The target is a polymerase beta nucleotidyltransferase domain-containing protein from Pseudomonadota.

Target sequence: MSEQQLALIHNILATWLPAHEVRLFGSRARGTSKPYSDLDLVIMGETPTTLTTMGQLHEAFANSDLPWRVDLVDWASTSPDFRAHIANHSVQLPTPKTL

Starting minibinder: SLKELFKEVFKEQLKKFPLDEEIAKDLEKEFDENFDEYLEEFKRRLKEEGDDSSPGITMQKTIYRIIYRLYGKVMKRRKKKQ

Predicted complex (target, then binder):
């Protein structure tokens, strides 16, 4: 993942979710990713994010120049089993270096 | 069965979003009308992900993506009716 790609991810997230922590999960969090592996993101928080917001995020990622499928999971709305997985296998989304 | 589980997971996930009852009905209708395609999408993701993800995790991720796509479609359709 390039610094430009990481900056784009953060820019999209800041547009639609300025107040939410977002964590990385899946193969990119485990260190087993391939160049074209999915970008798996979980939106943290106690209150469910609206489908309007999640749909806008989904479209923003889909319309971006990022080359991967982006999965968006909402912590507040997901299952106990998925939460257990995230609690044990998620990491902080890397922050791009600012110039 | 896998079909029944896939449909159940979709319905359970949909309930967790704050939705107008009519919008939720439209989403379920669209899901049912395209069920075979969505089930095949899930099966393809299972194959692609292999041991990198559990089937339950892959199913949930796939369901989220389907919901987001259907919501966008339904809302665009309802907006044009206005």
């Amino acid at each position: 993942m390039s610094e430009q790609q990481l900056a784009l991810i953060h820019n999209i997230l800041a547009t639609w979710l300025p107040a939410h922590e977002v964590r990385l999960f899946g193969s990119r969090a485990r260190g087993t990713s391939k160049p074209y592996s999915d970008l798996d993101l979980v939106i943290m928080g106690e209150t469910p994010t609206t489908l309007t917001t999640m749909g806008q995020l989904h479209e923003a990622f889909a319309n971006s120049d990022l080359p991967w499928r982006v999965d968006l999971v909402d912590w507040a709305s997901t299952s106990p089993d998925f939460r257990a997985h995230i609690a044990n296998h998620s990491v902080q989304l890397p922050t791009p270096k600012t110039l | 069965s896998l079909k029944e589980l896939f449909k159940e997971v979709f319905k359970e996930q949909l309930k967790k979003f704050p939705l107008d009852e009519e919008i939720a009905k439209d989403l379920e209708k669209e899901f049912d009308e395209n069920f075979d395609e969505y089930l095949e999408e899930f099966k393809r993701r299972l194959k692609e992900e292999g041991d990198d993800s559990s089937p339950g995790i892959t199913m949930q991720k796939t369901i989220y993506r389907i919901i987001y796509r259907l919501y966008g479609k339904v809302m665009k359709r309802r907006k044009k009716k206005q």

All structures and outcomes here are computed predictions, and no binding was measured.

## Step 1: Glu48Val, Ile57Val, Arg65Lys, Tyr68Arg

The starting minibinder is the first template. Its Glu48 pairs with target Arg69, Ile57 touches target Phe82 and His85, and Arg65 meets target His58, Arg69 and Val70. Its Tyr68 nestles among target Leu51, Met54, His58 and Leu72.

The combination is predicted to be very harmful, leaving no reliable placement. Putting a charge into Tyr68's largely hydrophobic site is one plausible cause.

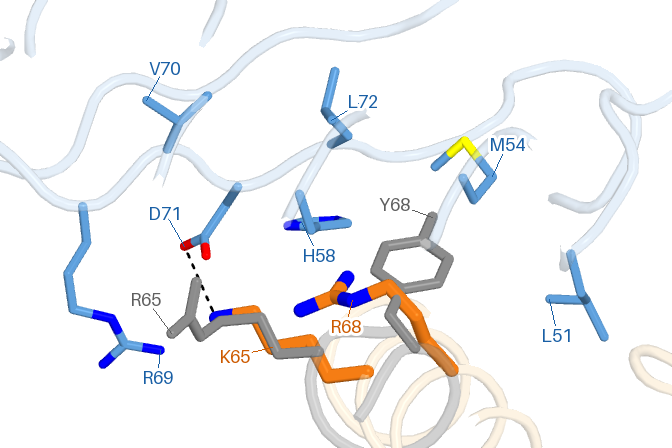
Tyr68Arg and Arg65Lys near target Leu51, Met54, His58 and Arg69, with old side chains gray, new ones orange and target residues blue. Here and below, any dashes link polar atoms that lie close in one sampled model; the text follows the consensus of the predictions, so the two can differ.

## Step 2: Gln13Leu, Glu48Lys, Glu49Lys, Asp52Thr

Binder Gln13 hydrogen-bonds to target Ser77, Glu48 pairs with target Arg69, Glu49 lies near target Asp38, and Asp52's backbone bonds to target Arg30.

These replacements are predicted to be harmless, and the template stays. Lys48 pairs with target Asp38 and Thr52 bonds to target Arg30, while Leu13 and Lys49 make no lasting contact. These polar contacts seem exchangeable.

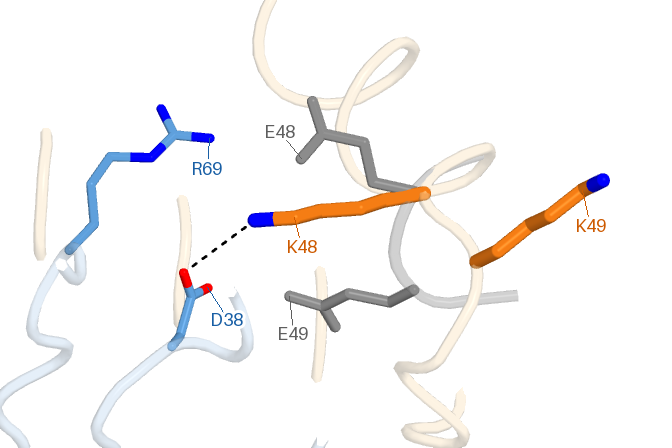
Glu48Lys and Glu49Lys with target Asp38 and Arg69.

## Step 3: Gln60Met, Lys61Asn, Tyr64Asn, Arg69Gln

Binder Gln60 and Lys61 touch target Phe82, and Lys61 also forms salt bridges with target Asp40 and Asp71. Binder Tyr64 covers target Val73 and Thr78, while the binder's own Arg69 grazes target His58.

By the model, this variant is far less likely to bind and has no dependable position. Short, neutral asparagines probably cannot replace the lysine's charge or the tyrosine's surface, though neither change is isolated.

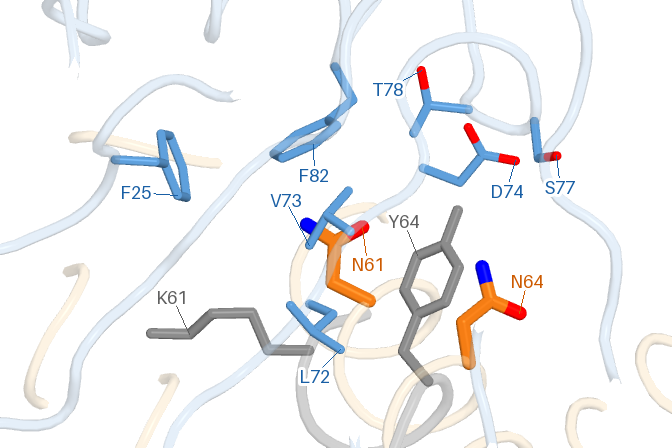
Lys61Asn and Tyr64Asn near target Phe25, Val73, Thr78 and Phe82.

## Step 4: Arg69Ser

Binder Arg69, which only brushes target His58, now changes alone.

The replacement is predicted to be harmless but is not kept. Serine makes the same faint contact, so the long side chain apparently adds little.

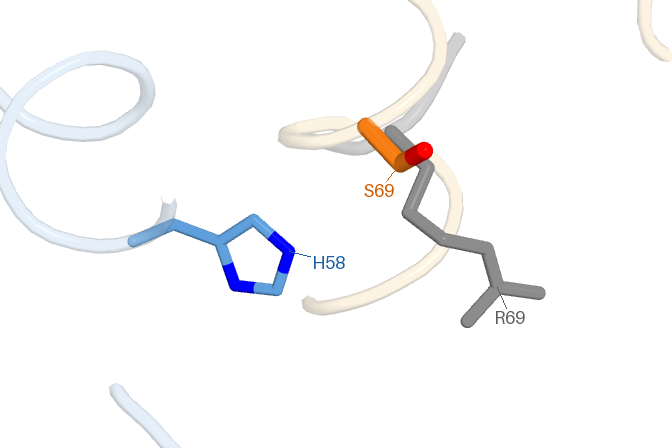
Binder Arg69Ser beside target His58.

## Step 5: Ser53Phe, Arg65Tyr, Arg69Ser, Tyr71His

Binder Ser53, in a loop, skims target Arg30, and binder Arg69 skims target His58. On helix 3, Arg65 lies against target His58 and the like-charged target Arg69, while Tyr71 touches target Leu51 and Thr52.

The model finds this design more likely to bind, and it becomes the template. Phe53 reaches target Phe25, Gly26 and His85. Tyr65 keeps both neighbors without the charge repulsion, Ser69 settles against target His58, and His71 stays in place but lacks the hydrogen bond to target Thr52. New aromatic packing and reduced repulsion could both contribute.

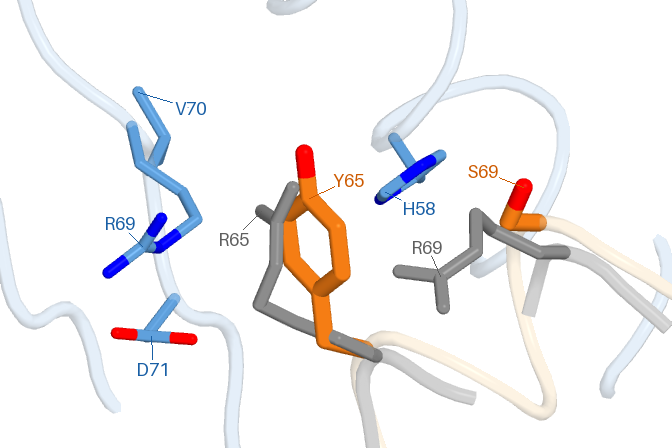
Binder Arg65Tyr and Arg69Ser near target His58, Arg69, Val70 and Asp71.

## Step 6: Asp52Gly

Binder Asp52 holds target Arg30 through a salt bridge and a backbone hydrogen bond.

Glycine here is predicted to be harmless, and the template stands. It only brushes target Arg30 and His85, suggesting that the lost bonds matter little.

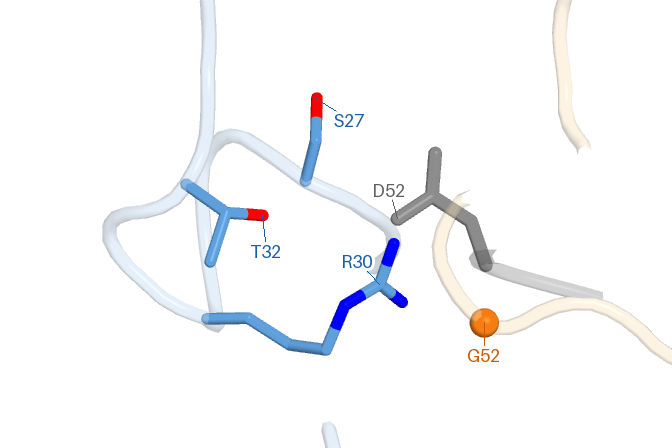
Asp52Gly with target Ser27, Arg30 and Thr32.

## Step 7: Gln13Met, Phe17Leu, Arg45Glu, Phe53Tyr

Binder Gln13 grazes target Ser77, and Phe17 touches target Leu51. Arg45 pairs with target Asp71 beside target Arg69, while Phe53 rests on target Phe25, Gly26 and His85.

This set is predicted to be harmful and is dropped. Met13 has no stable contact, Leu17 keeps target Leu51, and Tyr53 adds hydrogen bonds to target Gly26 and Asp40. Glu45 pairs with target Arg69 but approaches target Asp38, a repulsion that may contribute.

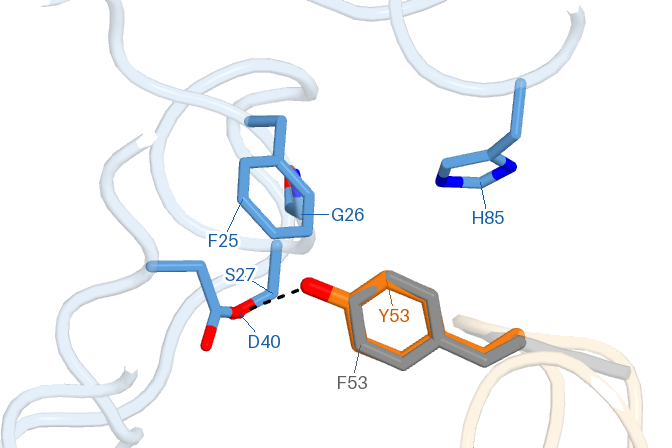
Phe53Tyr near target Phe25, Gly26, Asp40 and His85.

## Step 8: Tyr65Glu

Binder Tyr65 leans on target His58 and Arg69.

Binding is about equally likely, by the model, so tyrosine stays. Glu65 still touches target His58 and pairs with target Arg69, but sits near the acidic target Asp71. Attraction and repulsion may cancel.

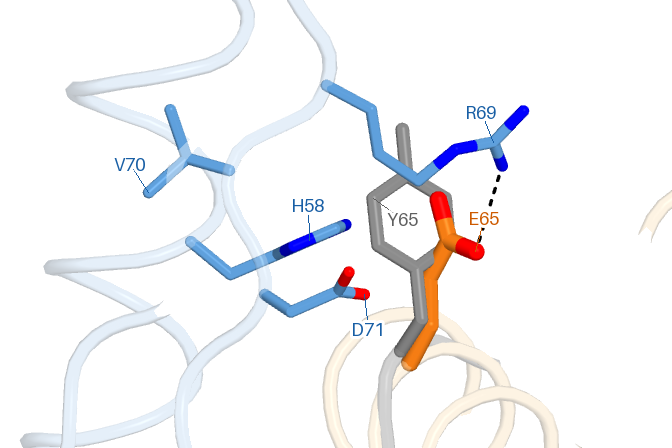
Tyr65Glu among target His58, Arg69 and Asp71.

## Step 9: Phe17Val, Arg44Met, Arg45Ala, Ser69Gly

Binder Phe17 touches target Leu51, and Ser69 touches target His58. Binder Arg44 and Arg45 both lie near target Arg69, with Arg45 also bridging to target Asp71.

Together the replacements are predicted to be harmless, and the template is unchanged. Val17 still reaches target Leu51, Gly69 grazes target His58, and Met44 and Ala45 lose contact. Relief from repulsion may offset the missing salt bridge.

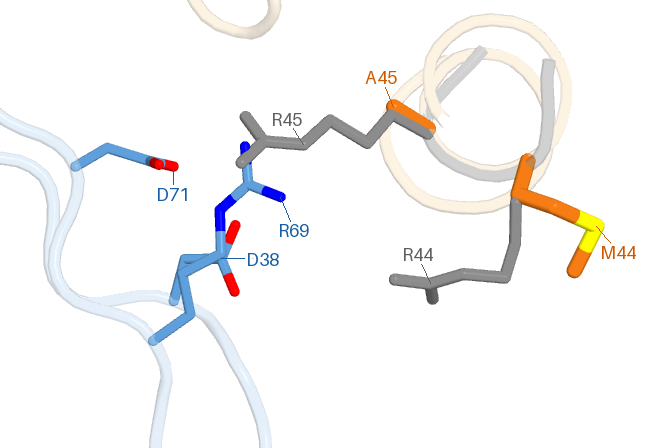
Arg45Ala and Arg44Met near target Asp38, Arg69 and Asp71.

## Step 10: Lys16Val, Arg44Gln, Lys61Trp, Tyr65Asp

Binder Lys16 skims target Ser77, Arg44 is near target Arg69, and Tyr65 touches target His58 and Arg69. Binder Lys61 runs along target Phe25 and Phe82 to pair with target Asp40 and Asp71.

The predicted effect is very harmful, with no trustworthy arrangement of the complex. Since position 65 accepted an acid in step 8, suspicion falls on Trp61, which is bulky and cannot form salt bridges.

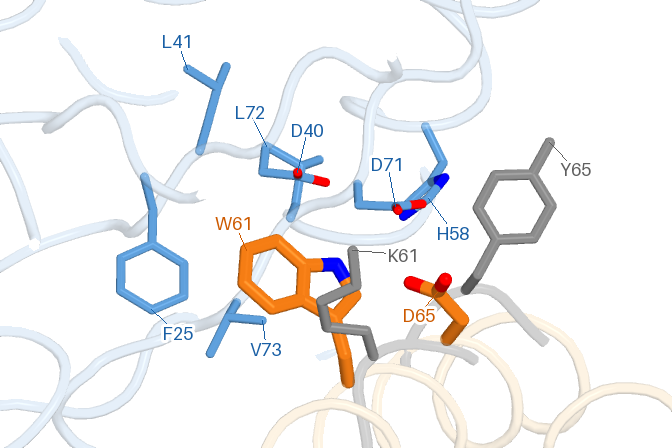
Lys61Trp and Tyr65Asp near target Phe25, Asp40, His58 and Asp71.

## Step 11: Lys15Ala

Binder Lys15, on helix 1, makes no persistent contact with the target.

The replacement is predicted to be helpful and enters the template. Ala15 makes no contact either. Binder Gln60 gains a hydrogen bond to target Asp81, but that also appeared without benefit in steps 2 and 9, so the contacts do not explain the gain.

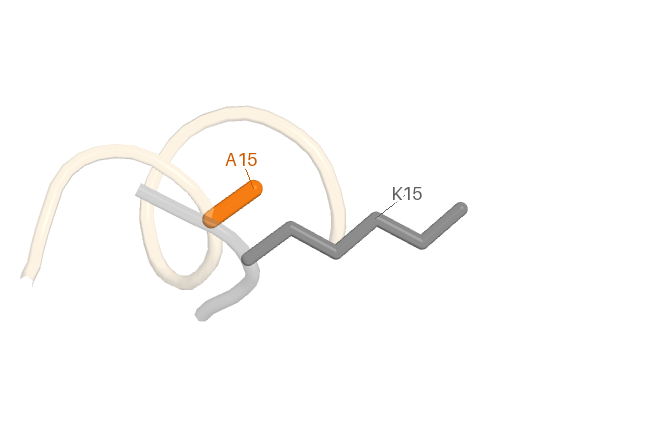
Lys15Ala, with no target residue close enough to draw.

## Step 12: Phe17Asp, Arg45Gln, Asp52Glu, Tyr65Lys

Binder Phe17 touches target Leu51, Arg45 pairs with target Asp71, Asp52 meets target Ser27 and Thr32, and Tyr65 lies on target His58 and Arg69.

The variant is much less likely to bind, by the model. Gln45 nearly loses contact, and Glu52 lies against target Gly26, Ser27 and Arg30. Asp17 bonds to target Leu51's backbone but puts charge beside a hydrophobic side chain. Lys65 pairs with target Asp71 but restores positive charge near target Arg69. Either mismatch could contribute.

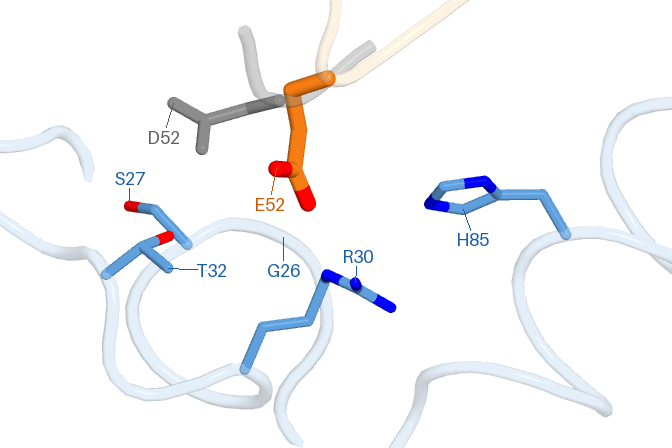
Asp52Glu near target Gly26, Ser27, Arg30 and Thr32.

## Step 13: Phe17Tyr, Phe53Tyr, His71Tyr, Lys80Arg

Binder Phe17 and His71 touch target Leu51, and His71 also meets target Thr52. Phe53 rests on target Phe25, Gly26 and His85, while Lys80 has no regular partner.

The set is predicted to be harmless and is not adopted. The rings keep their neighbors, Tyr53 bonds to target Asp40, Tyr71 bonds to target Thr52, and Arg80 remains free. The extra hydroxyls seem to add little, and Tyr53 is unlikely to explain step 7 alone.

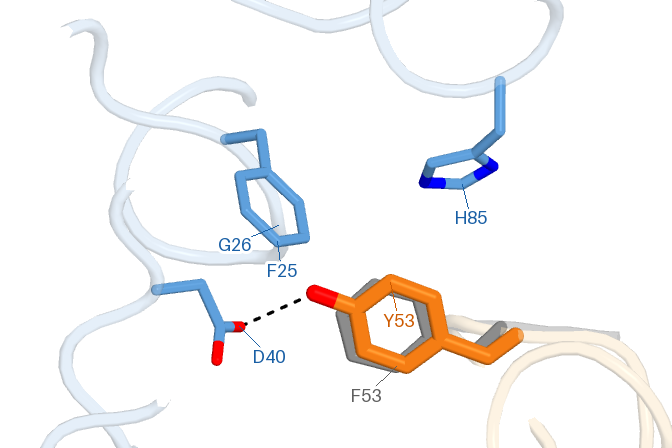
Phe53Tyr with target Phe25, Gly26, Asp40 and His85.

## Step 14: Glu41Phe

Binder Glu41, on helix 2, forms a salt bridge with target Arg69.

The model sees no real change in the likelihood of binding, so glutamate remains. Phe41 lies against the same arginine, and this packing may substitute for the charge pair.

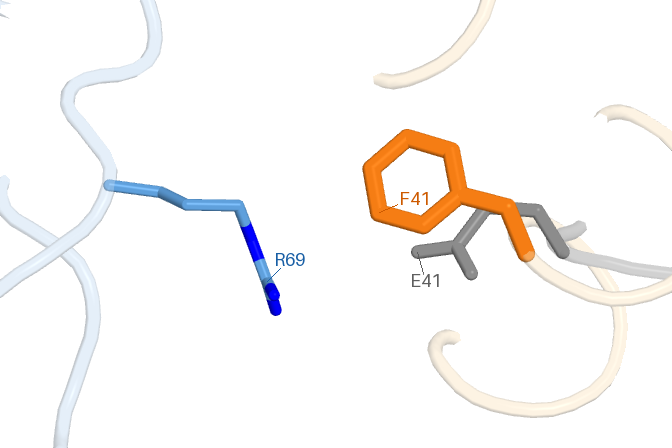
Glu41Phe beside target Arg69.

## Step 15: Phe53Val, Ile57Val, Lys61Glu, Tyr65Ile

Binder Phe53 and Ile57 together cover target Phe25, Gly26, Phe82 and His85. Lys61 pairs with target Asp40 and Asp71, and Tyr65 touches target His58 and Arg69.

These changes are predicted to be very harmful, and the binder shifts. The smaller valines reach only target His85 and Phe82, Ile65 moves to target Asp71, and Glu61 faces target Asp40 with a like charge. Charge reversal and thinner packing are both likely costs.

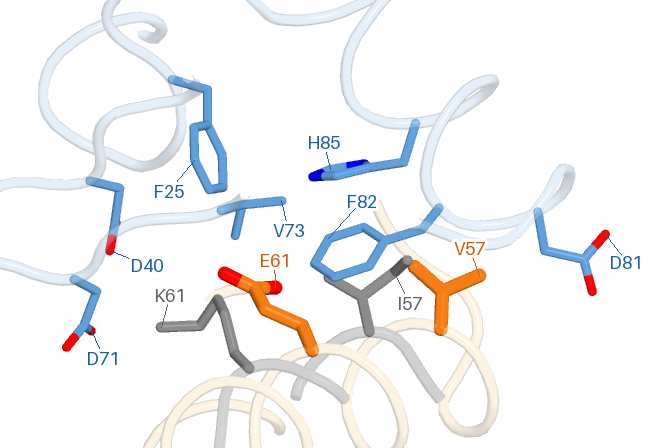
Lys61Glu and Ile57Val near target Asp40, Asp71, Phe82 and His85.

## Step 16: Tyr68Gln

Binder Tyr68 sits among target Leu51, Met54, His58 and Leu72, hydrogen-bonding to the Leu72 backbone.

With this single replacement, binding is far less likely, by the model. Gln68 keeps the hydrogen bond but loses packing against both target leucines, and binder Tyr64 lets go of target Thr78. The ring's hydrophobic bulk appears essential, which also fits step 1.

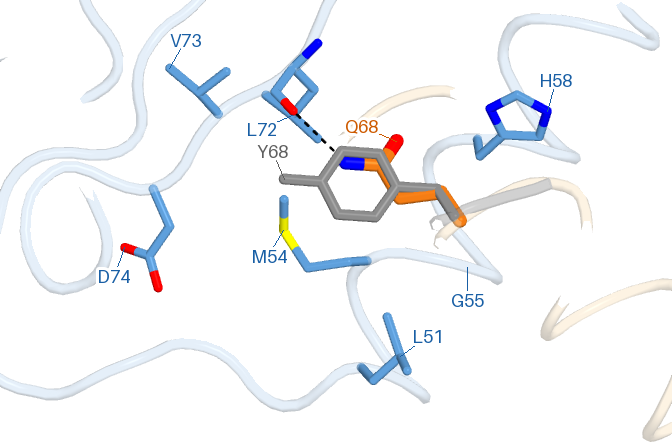
Tyr68Gln among target Leu51, Met54, His58 and Leu72.

## Step 17: Gln60Glu

Binder Gln60 hydrogen-bonds to target Ser79 and Asp81 and touches target Phe82.

Glutamate is predicted to be harmless, and the template holds. It keeps target Ser79 and Phe82 but loses the bond to target Asp81, which seems dispensable.

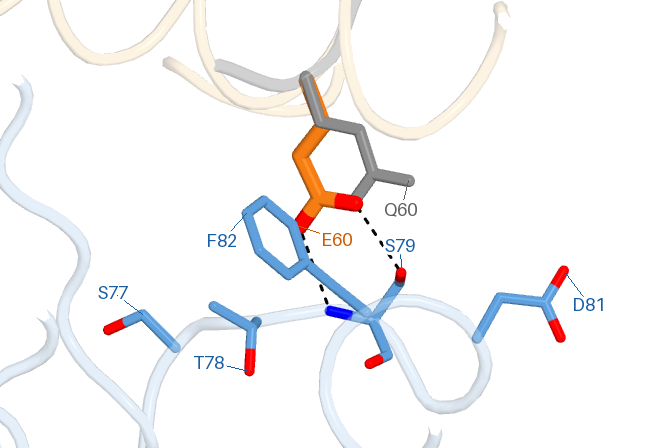
Gln60Glu near target Ser79, Asp81 and Phe82.

## Step 18: Gln60Lys

The same binder glutamine, beside target Ser79, Asp81 and Phe82, takes a positive charge.

This too is predicted to be harmless and is not kept. Lys60 retains target Ser79 and Phe82 and forms a salt bridge with target Asp81. Reach seems to matter more than charge here.

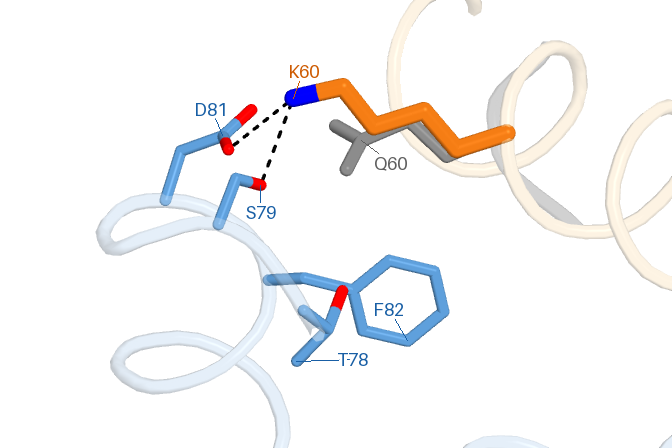
Gln60Lys near target Ser79, Asp81 and Phe82.

## What the target wants

The best design comes from step 11 and carries Lys15Ala, Ser53Phe, Arg65Tyr, Arg69Ser and Tyr71His. By the model, it is more likely to bind than the start, with a confidently predicted interface.

Final minibinder: SLKELFKEVFKEQLAKFPLDEEIAKDLEKEFDENFDEYLEEFKRRLKEEGDDFSPGITMQKTIYYIIYSLHGKVMKRRKKKQ

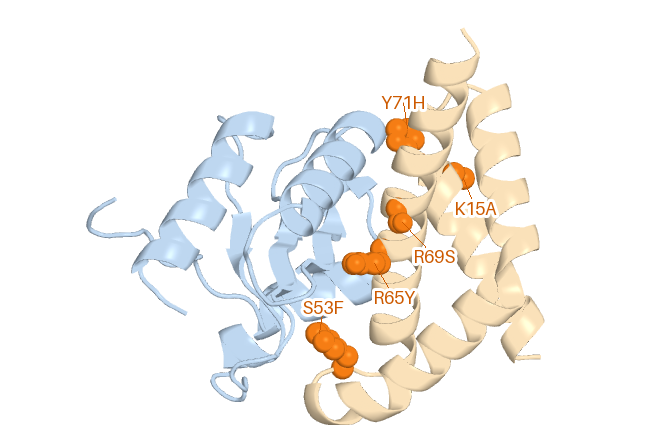
The final complex, with the target pale blue, the binder pale orange and side chains that differ from the start as orange spheres.

The predictions favor an interface built on binder helix 3. The clearest need is at position 68, where tyrosine fills the site around target Leu51, Met54, His58 and Leu72. Evidence from combined replacements also favors Lys61 facing target Asp40 and Asp71, Tyr64 over target Val73 and Thr78, and an aromatic residue at 53 with Ile57 against target Phe25, Phe82 and His85. Alanine at 15 is favored for reasons that remain unclear.

Elsewhere the model allows more freedom. Binder position 60 accepts long polar side chains of either charge, 65 takes tyrosine or glutamate, 71 takes histidine or tyrosine, and 17 takes an aromatic residue or valine. Individual salt bridges from helix 2 appear optional.

The predictions argue most directly against trading the ring at 68 for a flexible polar side chain. Less certainly, they disfavor removing the positive charge at 61, shrinking 53, 57 or 64, and placing an acid beside target Leu51.